# A helical minibinder against a DUF952 domain-containing protein

The target was a DUF952 domain-containing protein, possibly one domain of a longer chain. The site combined a helical, partly hydrophobic surface with neighboring loops, which a 63-residue minibinder approached mainly through its second and third helices.

Target sequence: MIFHIVALTDWTAAPELPYAPASLDSEGFVHCSADRATALAITEAYYRDTPGTLLTVELDEGALTSEVRREGESGGLYPHVHGPLNRGAVVRVWEVVRTPGTPATWEPWQSGDRRAPHGSEEPGAADFS

Starting binder: QSEAERLIEEFTALVRRERSPEAEIPIFLEYRKKLPPSALNRLIDRFRALAREFSPNPARYFQ

Predicted structure:
Amino acid sequence: MIFHIVALTDWTAAPELPYAPASLDSEGFVHCSADRATALAITEAYYRDTPGTLLTVELDEGALTSEVRREGESGGLYPHVHGPLNRGAVVRVWEVVRTPGTPATWEPWQSGDRRAPHGSEEPGAADFS
Amino acid sequence: QSEAERLIEEFTALVRRERSPEAEIPIFLEYRKKLPPSALNRLIDRFRALAREFSPNPARYFQ
């Protein structure tokens, strides 16, 4: 599994398309973390004060349609995905919890977490999530 | 003072020497393991301050 940190507003801005962050245009790849500890450390350093709901998206690397490379000296910690993230590769979505005075942690995200009950059973309803 | 204070200052010196956002993450994780739980918030506060010192624009890490 690899992990991507993203604002809820960015993740849900175009839910019918593969996720394509600005780093694809500027760097040619999507930044991911190889494990939970690395993702949380990045959160503490760079995203603790980011306004709004922050997510960590857990991806099955084998289900990604874009190439994953572990490049450079730190490539073992920072997988690079050379293309958009297909949403079918998502296995879990975590909400990043940032409580003052405590280390950041993850909790299941209620709307997108596959461990939470969800779904529409209405015939003819369109789901654009 | 404490061993925790000494370790946090050692951590600070190492991160400042490296001056690399990619390199400071594994240093932080190593020192997090060395410290008691009572000192973790101090280490985290120091780490955040150092990250802002070297990368004042958090957009650099859009991961």
């Amino acid at each position: 599994m690899i992990f991507h940190i993203v604002a809820l507003t960015d993740w849900t801005a175009a839910p019918e398309l593969p996720y394509a962050p600005a780093s694809l245009d500027s760097e040619g790849f999507v930044h991911c973390s190889a494990d939970r500890a690395t993702a949380l450390a990045i959160t503490e350093a760079y995203y603790r004060d980011t306004p709004g709901t922050l997510l960590t998206v857990e991806l099955d690397e084998g289900a990604l349609t874009s190439e994953v490379r572990r490049e450079g000296e730190s490539g073992g910690l920072y997988p690079h995905v050379h293309g958009p993230l297909n949403r079918g590769a998502v296995v879990r979505v975590w909400e990043v919890v940032r409580t003052p005075g405590t280390p950041a942690t993850w909790e299941p995200w209620q709307s997108g977490d596959r461990r939470a009950p969800h779904g529409s059973e209405e015939p003819g309803a369109a789901d654009f999530s | 003072q404490s061993e925790a204070e000494r370790l946090i200052e050692e951590f600070t010196a190492l991160v400042r020497r490296e001056r690399s956002p990619e390199a400071e993450i594994p240093i932080f994780l190593e020192y997090r393991k060395k410290l008691p739980p009572s000192a973790l918030n101090r280490l985290i506060d120091r780490f955040r301050a150092l990250a802002r010192e070297f990368s004042p624009n958090p957009a650099r890490y859009f991961q």

No laboratory measurement supports these structures or outcomes; all are computed predictions. Each variant was compared with the working design, the best so far, and combined several edits, so explanations are inferences. Target residues are labeled as such; all others are the binder's.

## The face opposite the target's helix

The first variant was p.Phe28Met + p.Leu40Asp + p.Arg60Lys. Phe28 rested on target Ala41, while the other two had no lasting contact. My read of the prediction was a probable loss in affinity, and the starting design stayed. Met28 still reached target Ala41, but Ile44 lost target Pro103. A flexible methionine may have supported this face less well than a rigid ring.

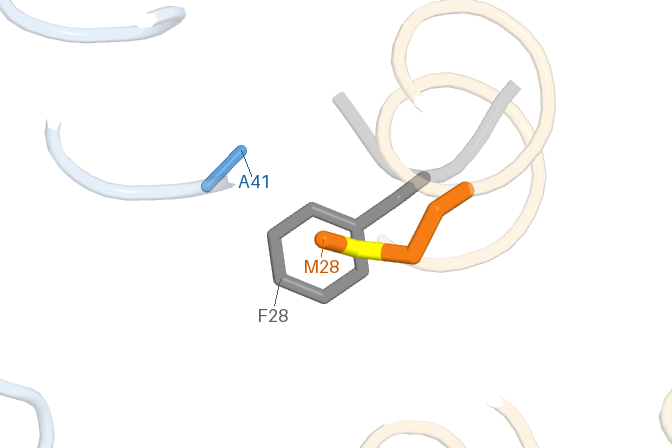
The p.Phe28Met edit beside target Ala41, with the old side chain gray, the new one orange and target residues blue. Only one of the repeated predictions is pictured each time, with dashes for its possible hydrogen bonds; the text counts only contacts that most of the models share.

In p.Phe28Met + p.Arg48Ile + p.Tyr61Val, Phe28 was replaced again, along with the unengaged Tyr61 and Arg48, which lay against target Glu44, Ala45 and Arg48. The modeling suggested much looser binding, with no reliable placement. Isoleucine removed a close pairing of positive charges, but probably also the reach needed along this polar edge.

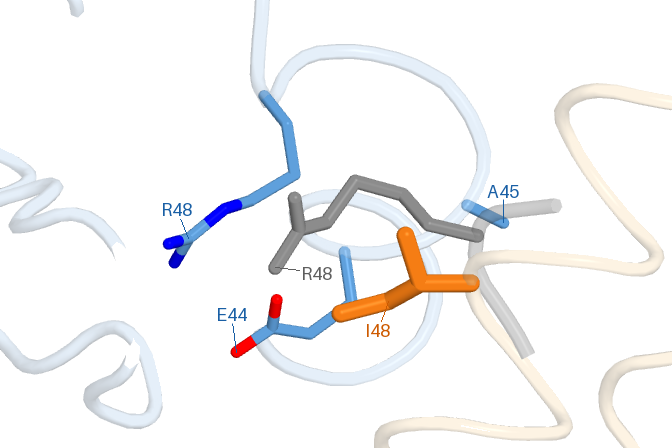
The p.Arg48Ile edit with target Glu44, Ala45 and Arg48.

Next came p.Ile25Met + p.Arg32Tyr + p.Phe47Met. Ile25 nestled against target Ala41, Ile42 and Tyr78, Arg32 grazed target Pro103, and Phe47 covered target Ala45. With these edits, the binder became far weaker in prediction and could not be docked convincingly. Two flexible methionines may have blurred a closely fitted hydrophobic surface.

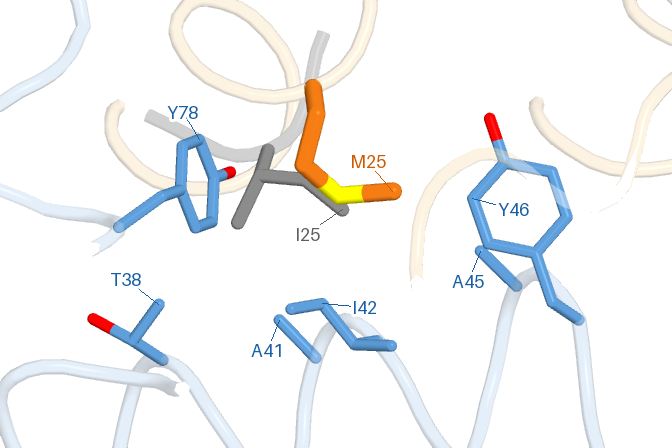
The p.Ile25Met edit among target Ala41, Ile42 and Tyr78.

Before p.Glu24Gly + p.Ile44Val + p.Gln63Thr, Glu24 hydrogen-bonded to target Tyr46, Ile44 met target Glu44 and Pro103, and Gln63 brushed target residues including His31 and Tyr47. The set appeared highly detrimental to predicted binding, leaving the complex uncertain. Glycine could have destabilized the second helix, while valine offered less surface for packing.

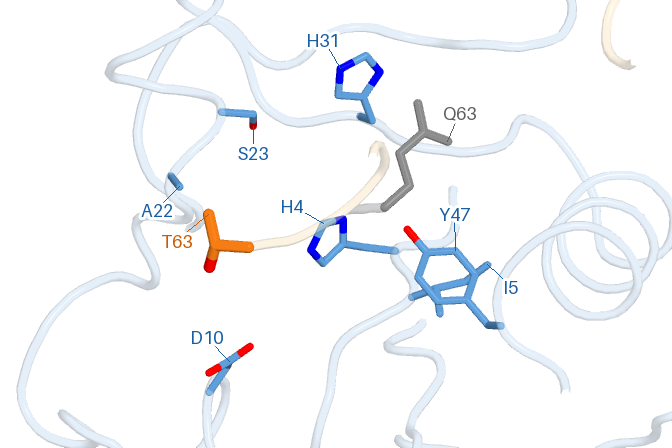
The p.Gln63Thr edit near target His31 and Tyr47, laid onto the earlier design's pose.

The variant p.Glu24Asp + p.Ile25Met + p.Leu29Asn + p.Ala51Pro revisited Glu24 and Ile25. It also replaced Leu29, on target Ala37 and Ala41, and Ala51, on target Ala45 and Tyr46. I read the prediction as a large loss in affinity, with no trustworthy binding mode. Proline probably disturbed the third helix, and asparagine was a polar partner for two alanines.

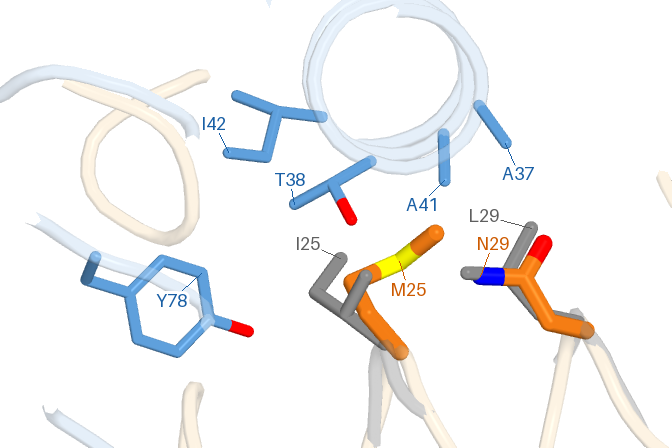
The p.Ile25Met + p.Leu29Asn edits near target Ala37, Ala41 and Ile42, laid onto the earlier design's pose.

## The flanking loops and the helical edge

The edits p.Arg52Asn + p.Pro58Tyr + p.Gln63Gly addressed Arg52's salt bridge to target Asp49, Pro58's seat on target Tyr46, and the lightly engaged terminus. The modeled complex suggested looser binding. Asn52 held no partner, Tyr58 only skimmed target Tyr46, and Gly63 remained marginal. Contacts had been given up without replacement, which may explain the loss.

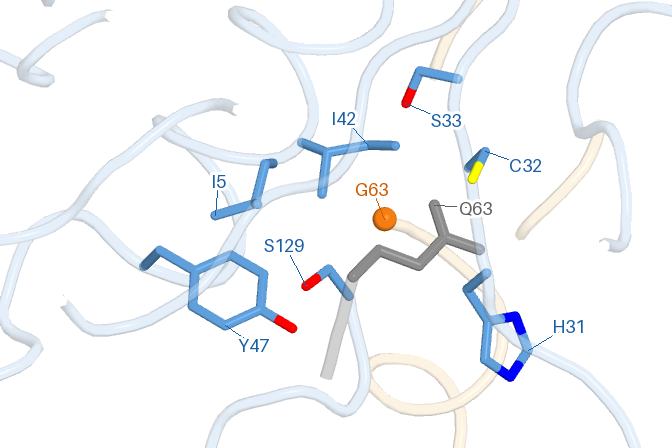
The p.Gln63Gly edit near target Ile5, His31 and Tyr47.

Still on the starting design, p.Pro26Lys + p.Leu29Val + p.Asn41Met changed Pro26, on target Leu77, Leu29, on target Ala37 and Ala41, and Asn41, hydrogen-bonded to the backbone of target Gly101. Once these were introduced, the binder was predicted to bind more tightly, and it became the working design.

Lys26 kept target Leu77, Val29 kept only target Ala37, and Met41 spread across target Gly101, Thr102 and Pro103. Elsewhere, Glu22 reached target Ser74, Arg48 bonded to the backbone of target Glu44, and Arg60 made a backbone hydrogen bond with target His31. Broader nonpolar coverage of the loop plausibly outweighed the lost asparagine bond, though removing a helical proline could also have helped.

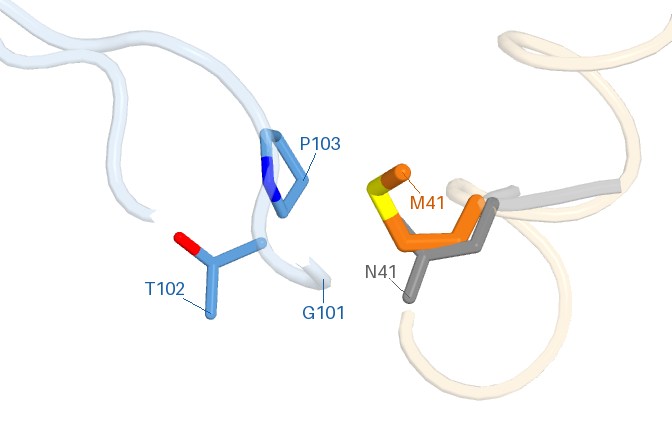
The p.Asn41Met edit against target Gly101, Thr102 and Pro103.

Then came p.Ile25Phe + p.Arg48Leu + p.Ala51Trp + p.Arg52Ser. Ile25 now touched target Thr38, Ala41 and Ile42, Ala51 met target Tyr46, and both arginines formed salt bridges with target Asp49. The combination appeared severely detrimental to predicted binding, and no dependable complex emerged. The large rings may have crowded the interface while target Asp49 lost its charged partners.

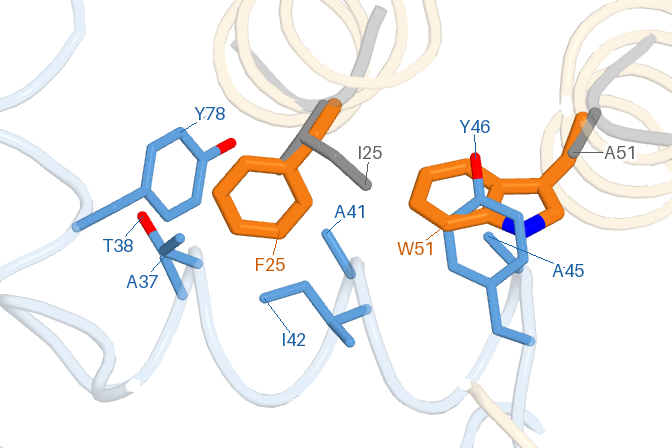
The p.Ile25Phe + p.Ala51Trp edits near target Ala41, Ile42 and Tyr46, laid onto the earlier design's pose.

The set p.Glu22Gln + p.Phe28Leu + p.Val29Asn altered Glu22, which lay on target Ser74 and Tyr78 and made a backbone hydrogen bond with the latter. Phe28 and Val29 covered target Ala41 and Ala37, respectively. My read was a steep drop in predicted affinity, with the placement unresolved. As before, asparagine at 29 probably suited the nonpolar patch poorly.

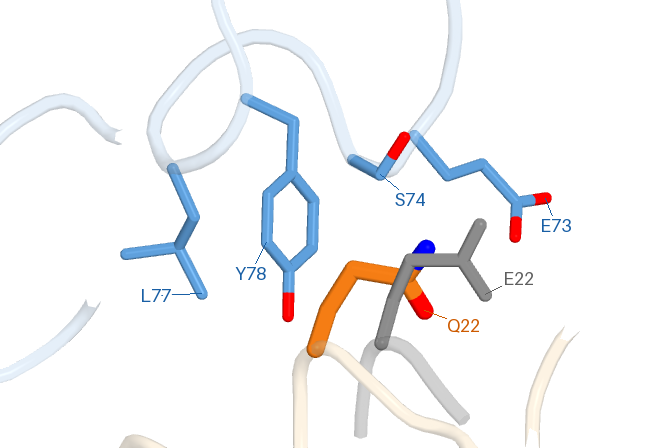
The p.Glu22Gln edit beside target Glu73, Ser74, Leu77 and Tyr78.

In p.Arg48Leu + p.Ala51Ile + p.Arg60Val + p.Phe62Leu, Arg48 and Ala51 were edited with two tail residues. Arg60 contacted target Glu27 and His31, and Phe62 sat against target Ile42, Tyr46 and Tyr78. The modeling suggested far looser binding and gave no credible arrangement. Losing Arg48's polar contacts or the tail's aromatic anchor could each account for that.

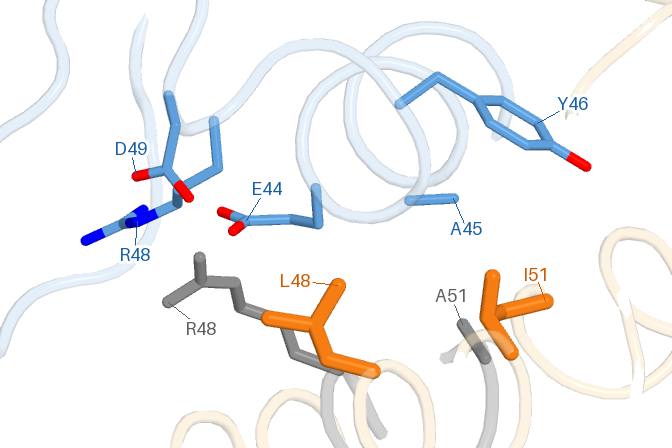
The p.Arg48Leu + p.Ala51Ile edits along target Glu44, Tyr46, Arg48 and Asp49.

## Around the target's tyrosines

The variant p.Glu24Leu + p.Pro58Met + p.Tyr61Asn changed Glu24 and Pro58, both partners of target Tyr46, and Tyr61, which had a backbone hydrogen bond with target His31. With these in place, the binder became weaker in prediction. Met58 and Asn61 preserved their contacts and Phe47 gained target Glu44, but Leu24 could not hydrogen-bond to target Tyr46 and Arg60 lost its bond to target His31. Those polar losses may have been responsible.

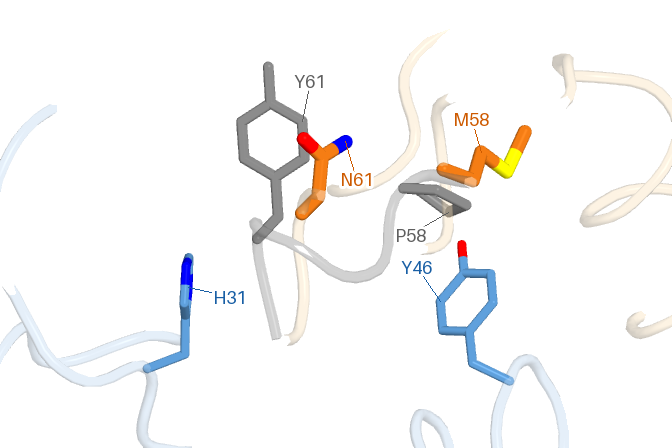
The p.Tyr61Asn + p.Pro58Met edits with target His31 and Tyr46.

All of p.Glu22Gln + p.Glu24Gln + p.Ile25Tyr + p.Arg32Trp fell in the second helix. The original residues touched, in order, target Ser74 and Tyr78, target Tyr46, the patch around target Ala41, and, faintly, target Pro103. The edits appeared strongly detrimental to predicted binding, with no settled pose. Tyrosine, like phenylalanine, may have fitted position 25 poorly.

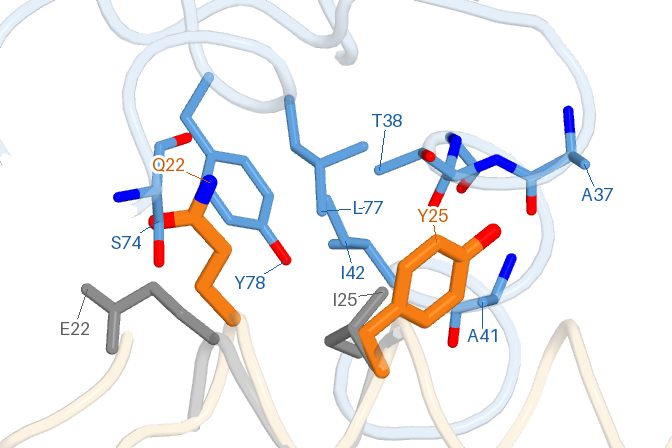
The p.Ile25Tyr + p.Glu22Gln edits near target Ala41, Ile42, Ser74 and Tyr78, laid onto the earlier design's pose.

Next, p.Ala51Ile + p.Pro58Ser + p.Tyr61Ala replaced Ala51 and Pro58, both on target Tyr46, and Tyr61, bonded to target His31. My read of the prediction was a probable gain in affinity, and this became the working design.

Ile51 covered target Ala45 as well as Tyr46, whereas Ser58 disengaged and Ala61 only brushed target Tyr46. Phe47 lost target Ala41, Arg52 lost its salt bridge, and Arg60 lost its bond to target His31. Fuller hydrophobic packing at 51 may have compensated. The earlier loss involving Ile51 therefore more likely arose from its companion edits, and these polar bonds looked dispensable here.

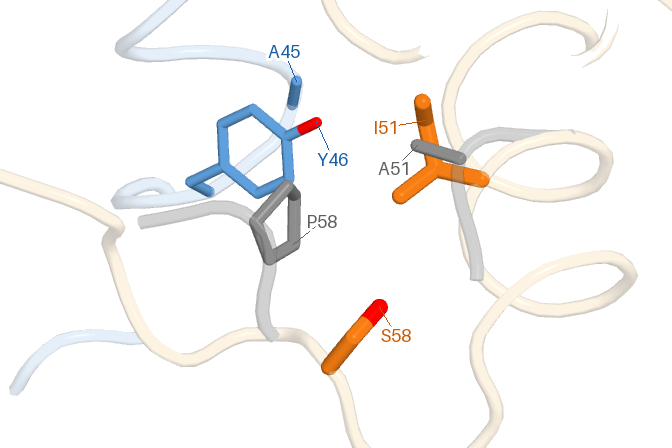
The p.Ala51Ile + p.Pro58Ser edits beside target Ala45 and Tyr46.

In p.Glu24Leu + p.Ile25Leu + p.Phe47Tyr + p.Arg60Leu, Glu24 and Arg60 had only grazed target Tyr46. Ile25 lay on target Ala41, Ile42 and Tyr78, and Phe47 on target Ala45. The modeled complex suggested much looser binding. Yet Leu25 kept the same partners, and Tyr47 added packing and a hydrogen bond to the backbone of target Ala41. Leu24 and Leu60 disengaged, and Glu22 stopped leaning on target Tyr78, but these changes hardly explained so large a loss.

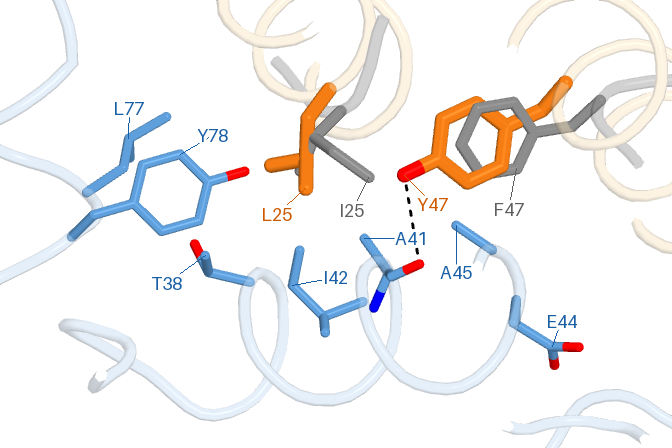
The p.Ile25Leu + p.Phe47Tyr edits with target Ala41, Ile42, Ala45 and Tyr78.

The set p.Glu22Thr + p.Glu24Lys + p.Arg48Lys + p.Gln63Tyr spanned the interface. Glu22 met target Ser74 and Tyr78, Glu24 grazed target Tyr46, Arg48 engaged target Glu44, Arg48 and Asp49, and Gln63 contacted target Ser23 and Tyr47. Once edited, the binder was predicted to be far weaker.

Thr22 added target Leu77, Lys24 disengaged, Tyr63 moved to target His31, Ile42 and Tyr78, and Ile25 lost target Tyr78. Lys48 retained only the salt bridge, suggesting that charge alone could not replace arginine's packing and hydrogen bonding.

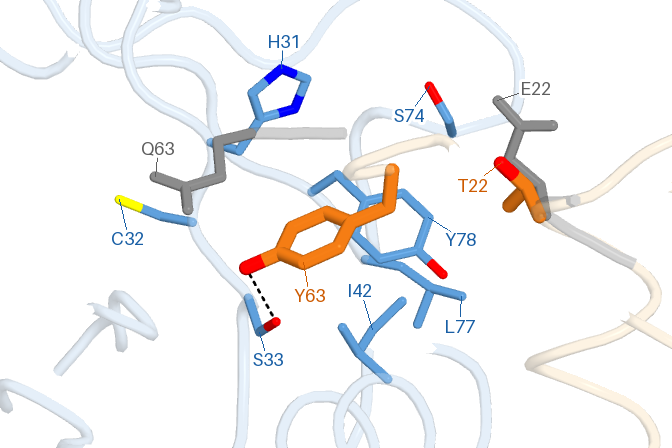
The p.Gln63Tyr + p.Glu22Thr edits near target His31, Ile42, Leu77 and Tyr78, with the old binder laid onto the new pose.

## The rim and the target's Gly101–Pro103 loop

Before p.Glu22Phe + p.Arg32Lys + p.Met41Leu, Glu22 rested on target Ser74 and Tyr78, Arg32 skimmed target Leu40 and Pro103, and Met41 covered target Gly101 through Pro103. The edits appeared detrimental to predicted binding. Phe22 and Leu41 kept those partners, Phe22 added a backbone hydrogen bond with target Tyr78, and Lys32 made no lasting contact. The contacts offered no clear cause, though branched leucine might follow the loop less closely than methionine.

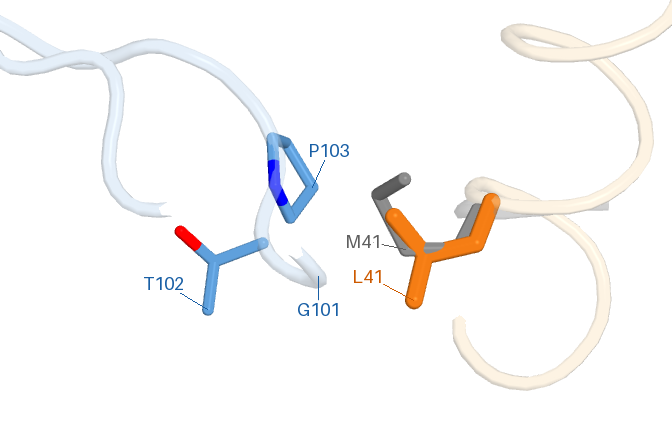
The p.Met41Leu edit against target Gly101, Thr102 and Pro103.

The variant p.Lys26Tyr + p.Arg32Met + p.Arg60Met + p.Ala61Tyr replaced Lys26, on target Leu77, and three light contacts: Arg32 near target Leu40 and Pro103, and Arg60 and Ala61 near target Tyr46. I read the prediction as a probable loss in affinity. Tyr26 kept target Leu77, Tyr61 grazed target His31, and Phe28 gained target Glu44, but neither methionine engaged. Three positive charges had perhaps been traded for little useful packing.

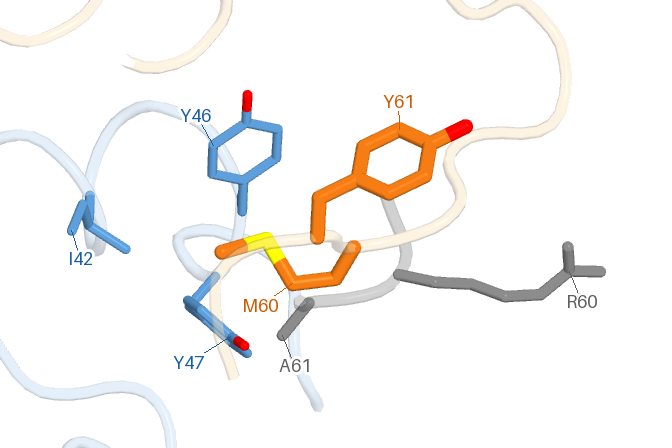
The p.Ala61Tyr + p.Arg60Met edits near target Ile42, Tyr46 and Tyr47, with the old binder laid onto the new pose.

The edits p.Glu5Asp + p.Leu40Asp + p.Phe54Gln + p.Ala59Pro were peripheral. Glu5 and Phe54 had no lasting contact, Leu40 brushed target Pro103, and Ala59 brushed target Tyr46. The modeled complex suggested tighter binding, and the variant became the working design.

Asp40 settled against target Pro103, while the other new residues stayed marginal or unengaged. Glu22 regained its backbone bond with target Tyr78 but lost target Ser74, Ile25 lost target Tyr78, and Ile51 lost target Ala45. Proline may have stiffened the tail, but the contacts left the gain largely unexplained. Asp40 had also appeared in the first variant, so it was no guarantee of improvement.

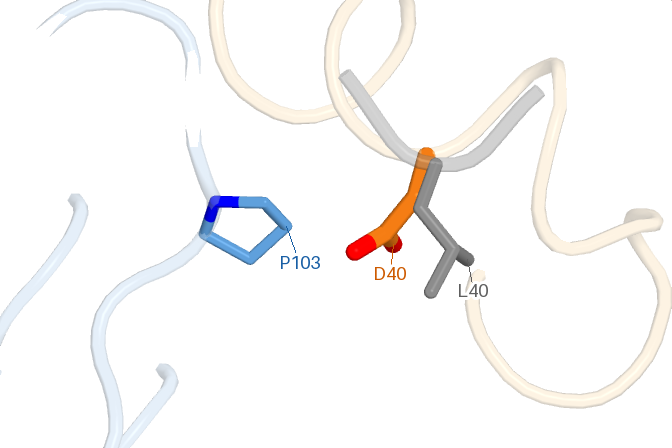
The p.Leu40Asp edit beside target Pro103.

With p.Pro21Phe + p.Met41Phe + p.Phe47Tyr, aromatic residues replaced Pro21, which grazed target Tyr46, Met41, on target Gly101 through Pro103, and Phe47, on target Ala45. The resulting binder was predicted to be weaker. Phe21 leaned on target Tyr46, Phe41 added target Arg48, Tyr47 kept target Ala45, and Arg32 gained a salt bridge with target Glu44. However, Asp40 and Ile44 lost target Pro103, and Arg48 lost its bond to the backbone of target Glu44. The ring at 41 may have displaced its neighbors.

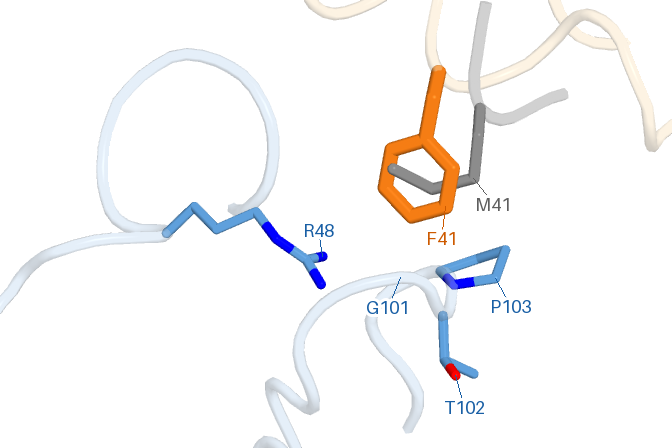
The p.Met41Phe edit with target Arg48, Gly101, Thr102 and Pro103.

## The whole interface

The best design combined p.Pro26Lys + p.Leu29Val + p.Asn41Met, p.Ala51Ile + p.Pro58Ser + p.Tyr61Ala, and p.Glu5Asp + p.Leu40Asp + p.Phe54Gln + p.Ala59Pro. Its predicted binding far exceeded that of the starting design, and its interface was modeled with confidence.

Final binder: QSEADRLIEEFTALVRRERSPEAEIKIFVEYRKKLPPSADMRLIDRFRALIREQSPNSPRAFQ

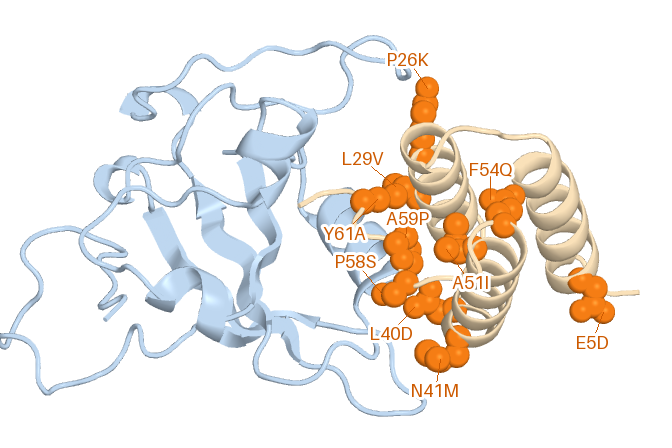
The final complex, with the target pale blue, the binder pale orange and side chains that differ from the start as orange spheres.

The predictions favored a fitted hydrophobic face over target Ala37, Ala41, Ile42, Ala45 and Tyr46. This came from branched Ile25, Val29 and Ile51, with aromatic Phe28 and Phe47. In the tail, Phe62 covered target Ile42, Tyr46 and Tyr78, and Gln63 met target Ser23 and Tyr47.

At the edges, they favored Arg48 spanning target Glu44, Arg48 and Asp49, and flexible Met41 along target Gly101 through Pro103, supported by Asp40 and Ile44. Glu22 and Lys26 met target Tyr78 and Leu77, respectively.

Every variant replacing Ile25 or Arg48 suffered a large predicted loss, making both worth preserving, although no edit was tested alone. The predictions also argued against asparagine at 29, proline or tryptophan at 51, leucine or phenylalanine at 41, and tyrosine at 47. Overall, they favored close fit and a polar rim over extra bulk.